The starting design is an antibody Fv, modelled against the protein component of bacterial ribonuclease P. Every structure and binding effect described here comes from computation rather than measurement.

Target sequence: MIGIKVKGSFRFTKKQRITYPQDFRRVMKLGRRLSSQNFVLFLKRNDHLFHRLGVVIKKEIGPATFRNRMKRYLREFFRLHRHQIKGSYDIILMVKKGCSINRYQEAEEELKKLFVI

Starting design: VH: DVQLQESGPSLVKPSQTLSLTCSVTGDSDDVDLLSWIRKFPGNRLEYMGYVLFDGSTGYNPSLKSRISITRDTSKNQYYLDLNSVTTEDTATYYCANEVIPYWGQGTLVTVSA VL: DIVLTQSPATLSVTPGNSVSLSCRASQSVSNLLHWYQQKSHESPRLLIKFASTLMSGIPSRFSGSGSGTDFTLSINSVETEDFGMYFCQQAETDPDTFGGGTKLEIK

This is the structural model for those sequences.
Amino acid sequence: MIGIKVKGSFRFTKKQRITYPQDFRRVMKLGRRLSSQNFVLFLKRNDHLFHRLGVVIKKEIGPATFRNRMKRYLREFFRLHRHQIKGSYDIILMVKKGCSINRYQEAEEELKKLFVI
Amino acid sequence: DVQLQESGPSLVKPSQTLSLTCSVTGDSDDVDLLSWIRKFPGNRLEYMGYVLFDGSTGYNPSLKSRISITRDTSKNQYYLDLNSVTTEDTATYYCANEVIPYWGQGTLVTVSA
Amino acid sequence: DIVLTQSPATLSVTPGNSVSLSCRASQSVSNLLHWYQQKSHESPRLLIKFASTLMSGIPSRFSGSGSGTDFTLSINSVETEDFGMYFCQQAETDPDTFGGGTKLEIK
Repeated sequence: MIGIKVKGSFRFTKKQRITYPQDFRRVMKLGRRLSSQNFVLFLKRNDHLFHRLGVVIKKEIGPATFRNRMKRYLREFFRLHRHQIKGSYDIILMVKKGCSINRYQEAEEELKKLFVI
Repeated sequence: DVQLQESGPSLVKPSQTLSLTCSVTGDSDDVDLLSWIRKFPGNRLEYMGYVLFDGSTGYNPSLKSRISITRDTSKNQYYLDLNSVTTEDTATYYCANEVIPYWGQGTLVTVSA
Repeated sequence: DIVLTQSPATLSVTPGNSVSLSCRASQSVSNLLHWYQQKSHESPRLLIKFASTLMSGIPSRFSGSGSGTDFTLSINSVETEDFGMYFCQQAETDPDTFGGGTKLEIK
């Protein structure tokens, strides 16, 4: 059976993830920091010609089910909206203490404002 | 408001392990990257390494076989271990948050027989 | 490792005069060069990031310039509170490295 990829660039692939510790450090140290009620955003221009995403969710944020759900929300947001972000950036999204997000739509609304899209 | 304070012995004998603690107090929501830097007599600074929010680390290759940086999330403390020290490891040791940024006050460690 | 060479090692100046401190990298660091001040018995304080971006709360008499391998920290009309050590740091290539420092002292 020939696998057919979903058309367009809505897939979130391994190459689009920030994985190496030194890359996280560089983005946090050298990037632009923006904040909202529930999230911190770090942005650093890269030379990959595509955006990459790193997600930061500390254990103290909540139980594993909540942390995994928030991870899915942030990755889904990136997958659906990265083409609306101009340029080419390494992007770190961090969930803040006391995060009150319960639904994807709440995350989406806040993140659109944070990214100005 | 975040404060970083280094603590540990001021004197360590050669061949022993130098062990320091960085204690974080105040609002620590932004401490996701903690680094250790040392300043030798004569004002030379050396970046030693860092630990991230998930416990992953990066070390200066010059120290790779001797250095360990760890975090205790329950105590909001960070640790530096430097094995097999010599007199050349005499320095003032700083912990730092590189994101804000903010440096601790530093602690002098002398390595002497 | 990238070597940063700072010159002069010591710079004596009368308050009110202007000075320039040099930092030269052994290879290009783009604009990923930072300047720190460290006064006696204090921790380093970040003055300038990315070669030329003045940090919040730092007096406007401080400025930075350069890119690639040659960088300058300038202090217009030095004040008595400015005396101390000045270090450059590169963040282009791991490990980060620092210059040997310039001591700014009263003439």

Numbering runs sequentially along each chain. H: and L: mark the binder's heavy and light chains, and unprefixed residues belong to the target. The Fv sits across a helix bearing P21, F24, R25, R26, M28, K29 and L30, while CDR-H1 reaches toward R33, K58, M94 and K97. Each trial makes a swap in the baseline, the best design so far.

H:V99, in CDR-H3, rests against M28 and F42. Is H:V99→I predicted to improve on the baseline? No, the two are roughly equal, and the baseline stays. Isoleucine touches the same residues, so this greasy patch seems to accept an extra carbon without rewarding it.

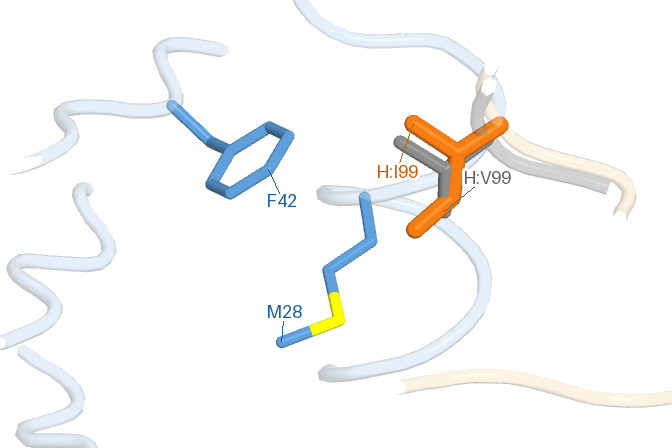
H:V99→I beside M28 and F42, with the old side chain gray, the new one orange and target residues blue. Dashes in these pictures mark polar contacts in a single prediction; only those that persist from model to model count as bonds in the text.

Next door, H:E98 forms salt bridges with R25 and K29. Is the H:E98→I variant a stronger binder in the model? No, it is weaker, and the swap is dropped. Isoleucine still leans on K29 but cannot pair with either charge. Some contacts appear around H:D29 and others fade around H:Y50, but the missing salt bridges are the likeliest cause.

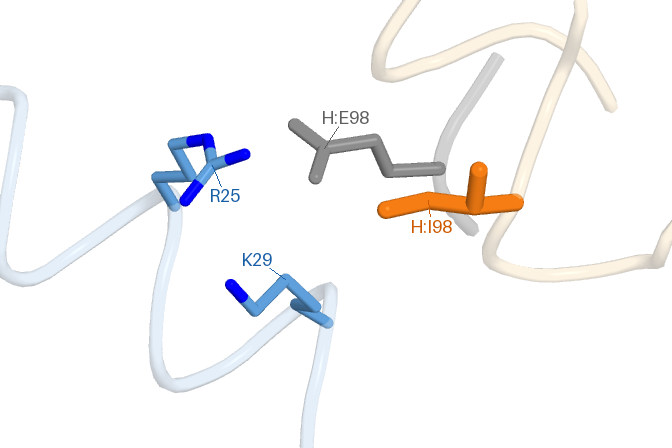
H:E98→I with the target's R25 and K29.

H:F53, in CDR-H2, nestles among F24, M28 and V56. How does H:F53→Y affect predicted recognition of the target? It looks essentially the same, so phenylalanine stays. Tyrosine keeps F24 and V56, though it loses M28. The ring probably does the work, with little to gain from a hydroxyl.

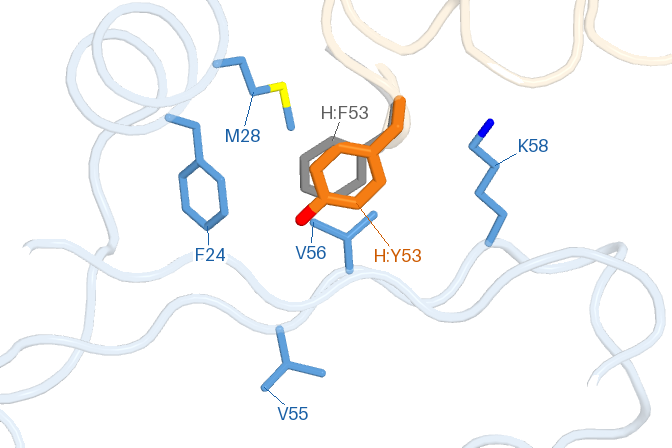
H:F53→Y among F24, M28, V55, V56 and K58.

L:M55, in CDR-L2, has no lasting contact with the target. Would L:M55→Q be expected to raise or lower binding? Neither, most likely, and the baseline is unchanged. Glutamine makes no steady contact either, which presumably explains why its greater polarity matters so little.

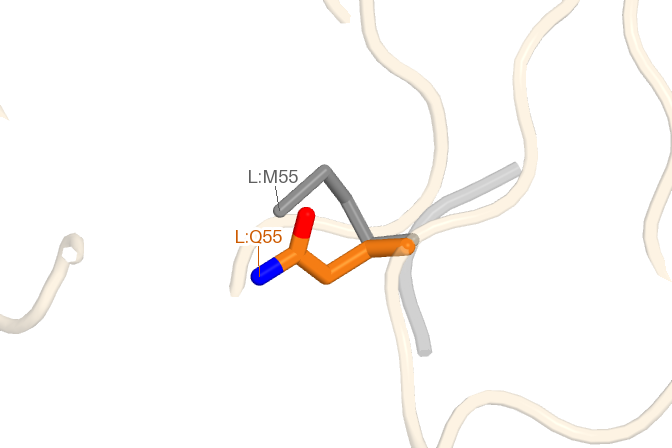
L:M55→Q, with no target residue near enough to draw.

L:D96, in CDR-L3, pairs with the positive charges of R25 and K29. Is L:D96→Y a predicted improvement? No, it is a large step backward and is discarded. The model cannot place this variant on the target with confidence, so its contacts are unknown. Lost charge or added bulk could be responsible.

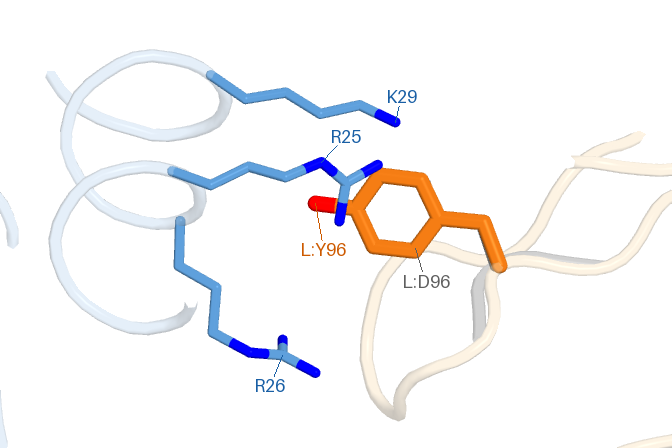
L:D96→Y laid onto the earlier design's pose, near R25, R26 and K29.

Does L:D96→S, which replaces that same partner of R25 and K29 with a small polar residue, give a stronger modelled binder? No, a far weaker one, so aspartate stays. Again no reliable placement emerges. Since a small replacement fares badly just as a large one does, the likely common cause is the missing negative charge.

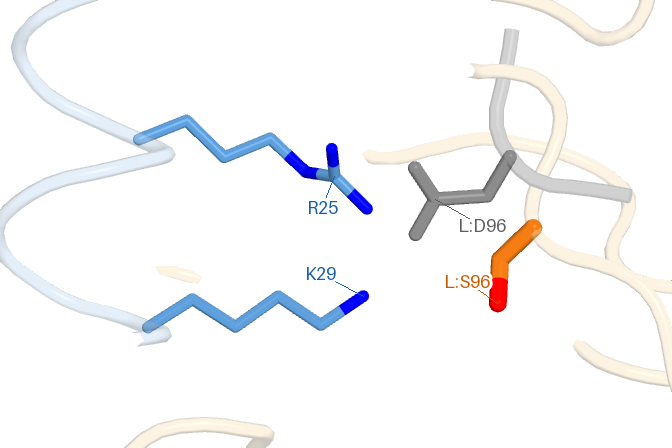
L:D96→S with the target's R25 and K29.

H:Y50, in CDR-H2, lies against P21 and R25 and hydrogen-bonds to the backbone of Q22. What does H:Y50→K do to predicted recognition? It suffers badly, and the swap is rejected. The variant's position on the target is too uncertain to read contacts from. Plausibly, lysine both removes a flat packing surface and brings a repelling charge close to R25.

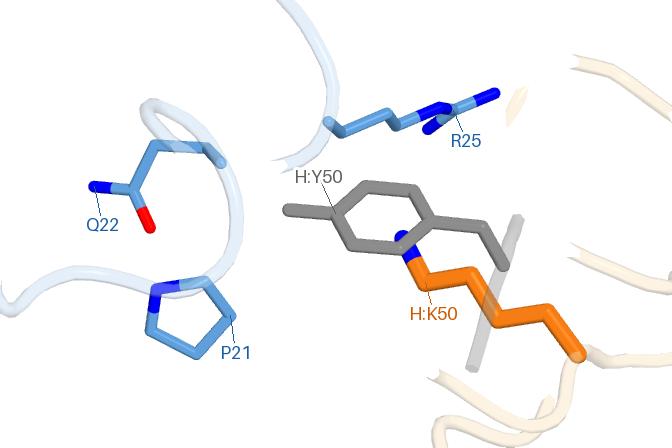
H:Y50→K beside P21, Q22 and R25.

Back at H:V99, which touches M28 and F42, would H:V99→P be expected to raise or lower binding? Lower it, most likely, so valine remains. Proline leaves both partners and touches K29 instead, while the H:E98 salt bridge to K29 and the L:D94 bridge to R26 disappear. Its constrained backbone may reshape the loop, moving it off a patch that valine and isoleucine both reach.

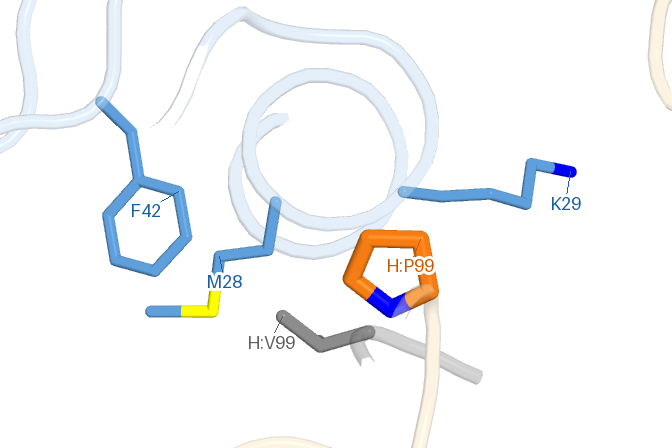
H:V99→P with M28, K29 and F42.

Is H:Y50→W, which replaces the tyrosine touching P21, R25 and the Q22 backbone, predicted to improve on the baseline? Yes, and it becomes the new baseline. Tryptophan gives up the hydrogen bond but lies against P21, Q22 and R25. Its broader ring probably covers this part of the helix better, enough to offset the loss of the H:L33 contact with M28 and the L:D94 salt bridge to R26.

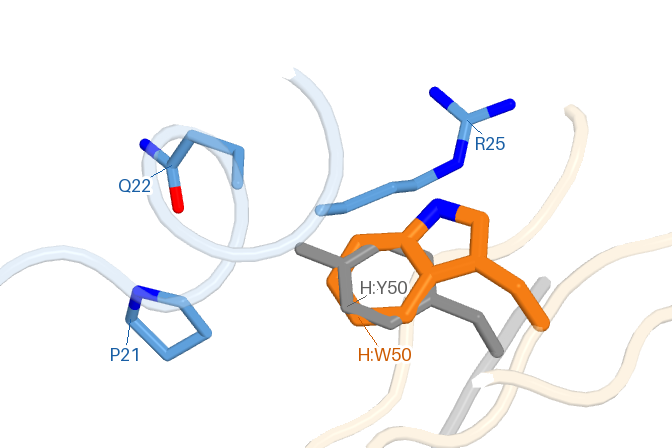
H:Y50→W beside P21, Q22 and R25.

H:D29, in CDR-H1, paired with K97 at the start but has no steady target contact in this baseline. Is the H:D29→W variant a stronger binder in the model? Yes, and the swap is carried forward alongside H:W50. Tryptophan settles against K58, E60, I61, K96 and K97, hydrogen-bonds to the V95 backbone, and uses its own backbone to bond with K58. H:D30 also gains V40, and H:L33 regains M28. The long carbon stems of lysines can cradle a ring, which likely turns an idle position into an anchor.

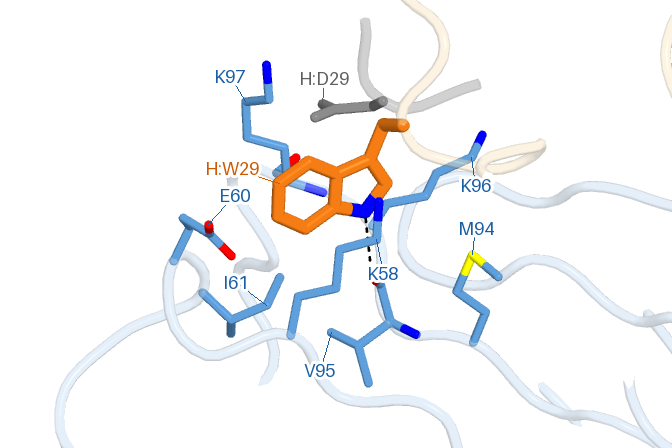
H:D29→W among K58, E60, I61, M94, V95, K96 and K97.

H:F53 still sits among F24, M28 and V56. How does H:F53→S change predicted recognition? It suffers greatly, and the baseline stands. Serine reaches none of these residues and touches only K58, while H:W29 slips away from E60, I61 and the K58 side chain. Given that tyrosine was tolerated, this hydrophobic site appears to need a large ring to fill it.

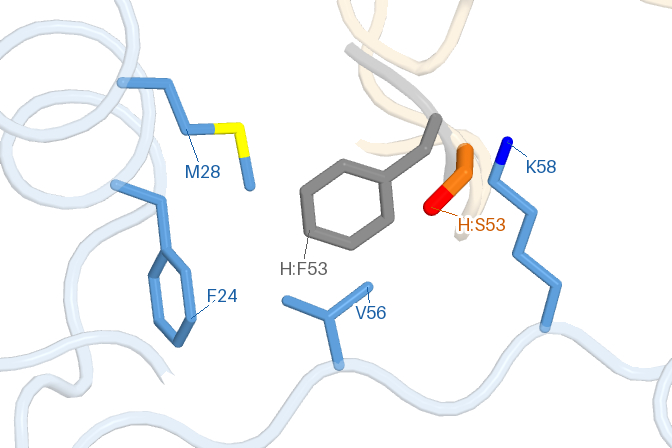
H:F53→S with F24, M28, V56 and K58.

L:A91, in CDR-L3, touches L30 and hydrogen-bonds to R26 through its backbone. Would L:A91→Y be expected to raise or lower binding? Lower it sharply, so alanine is kept. Tyrosine preserves both contacts and adds K29, so the local contacts do not explain the drop. Farther away, H:W29 loses E60 and its bond to V95, and H:D30 loses V40. The added bulk may shift how the whole Fv sits.

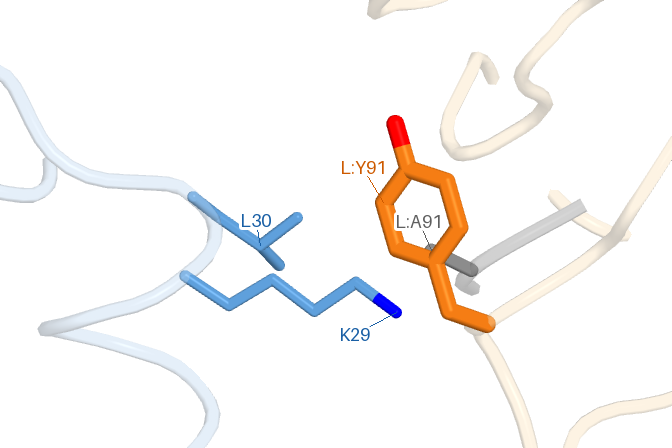
L:A91→Y beside the target's K29 and L30.

H:D30, in CDR-H1, forms a salt bridge with R33 and touches V40. Is H:D30→S a predicted improvement? No, it is a step backward and is not kept. Serine holds no steady contact, and the hydrogen bonds from H:W29 to V95 and from L:A91 to R26 also vanish. The charge pair with R33 probably helps hold this loop against the target.

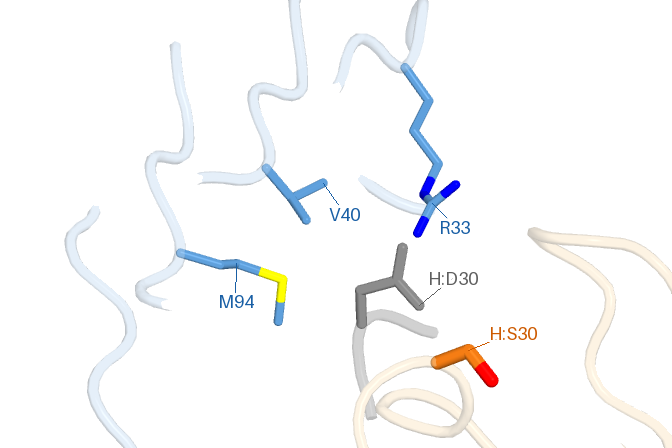
H:D30→S with R33, V40 and M94.

Nearby, H:D32 forms a salt bridge with K58. Does H:D32→N give a stronger modelled binder? Yes, and it joins both tryptophans in the baseline. Asparagine hydrogen-bonds to K58 and touches M28, and the H:V31 backbone now bonds to K58 too. H:W29 shifts toward V40 and M94, giving up I61, its packing against K58 and its bond to V95. A neutral amide may be easier to bury beside methionine than a charge is, while still satisfying the lysine.

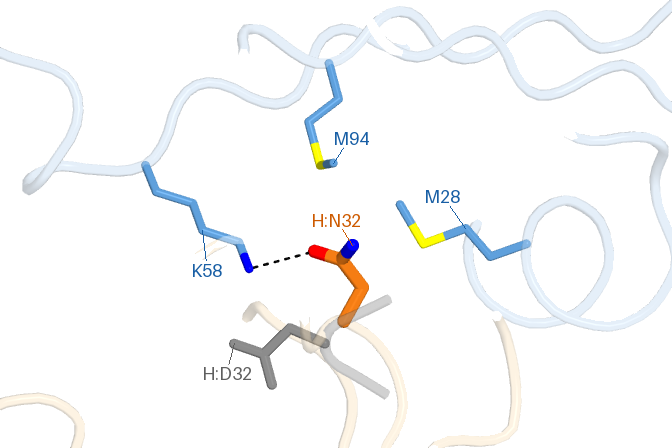
H:D32→N with M28, K58 and M94.

H:W29 now lies against V40, E60, M94, K96 and K97, with its backbone bonded to K58. What does H:W29→K do to predicted recognition? It suffers severely, so tryptophan stays. Lysine finds no lasting partner, and both the H:D30 salt bridge to R33 and the H:V31 bond to K58 are lost. Removing the ring likely unmoors the loop, and a positive charge may be unwelcome among the target's lysines.

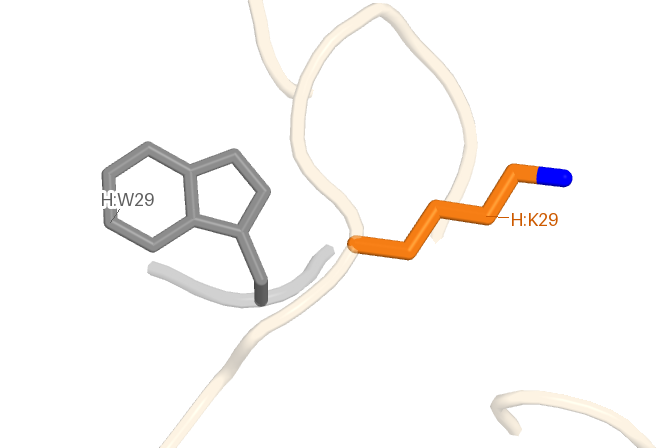
H:W29→K, with the old binder laid onto the new pose and no target residue near enough to draw.

The best design overall carries H:D29→W/H:D32→N/H:Y50→W. It is predicted to bind far better than the starting design, and its interface is modelled with confidence.

Final design: VH: DVQLQESGPSLVKPSQTLSLTCSVTGDSWDVNLLSWIRKFPGNRLEYMGWVLFDGSTGYNPSLKSRISITRDTSKNQYYLDLNSVTTEDTATYYCANEVIPYWGQGTLVTVSA VL: DIVLTQSPATLSVTPGNSVSLSCRASQSVSNLLHWYQQKSHESPRLLIKFASTLMSGIPSRFSGSGSGTDFTLSINSVETEDFGMYFCQQAETDPDTFGGGTKLEIK

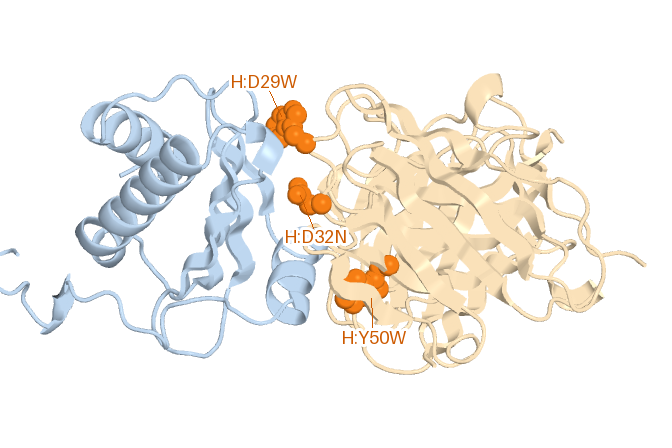
The whole final complex, with the target pale blue, the binder pale orange and side chains that differ from the start shown as orange spheres.

Against this target, the predictions favor well-placed rings supported by specific charge pairs. They prefer tryptophan at H:29, among V40, M94 and the loop lysines, and at H:50, against R25. H:53 needs phenylalanine or tyrosine for the site around F24 and V56, and H:99 suits valine or isoleucine against M28 and F42.

Acidic side chains are favored at L:96 and H:98, near R25 and K29, and at H:30, opposite R33. Yet a basic surface does not call for acid everywhere: neutral asparagine is preferred to aspartate at H:32, between K58 and M28.

The predictions argue against removing the charges at L:96, H:98 and H:30, putting lysine at H:29 or H:50, shrinking H:53 to serine, placing proline at H:99, or replacing the small alanine at L:91 with a bulky ring.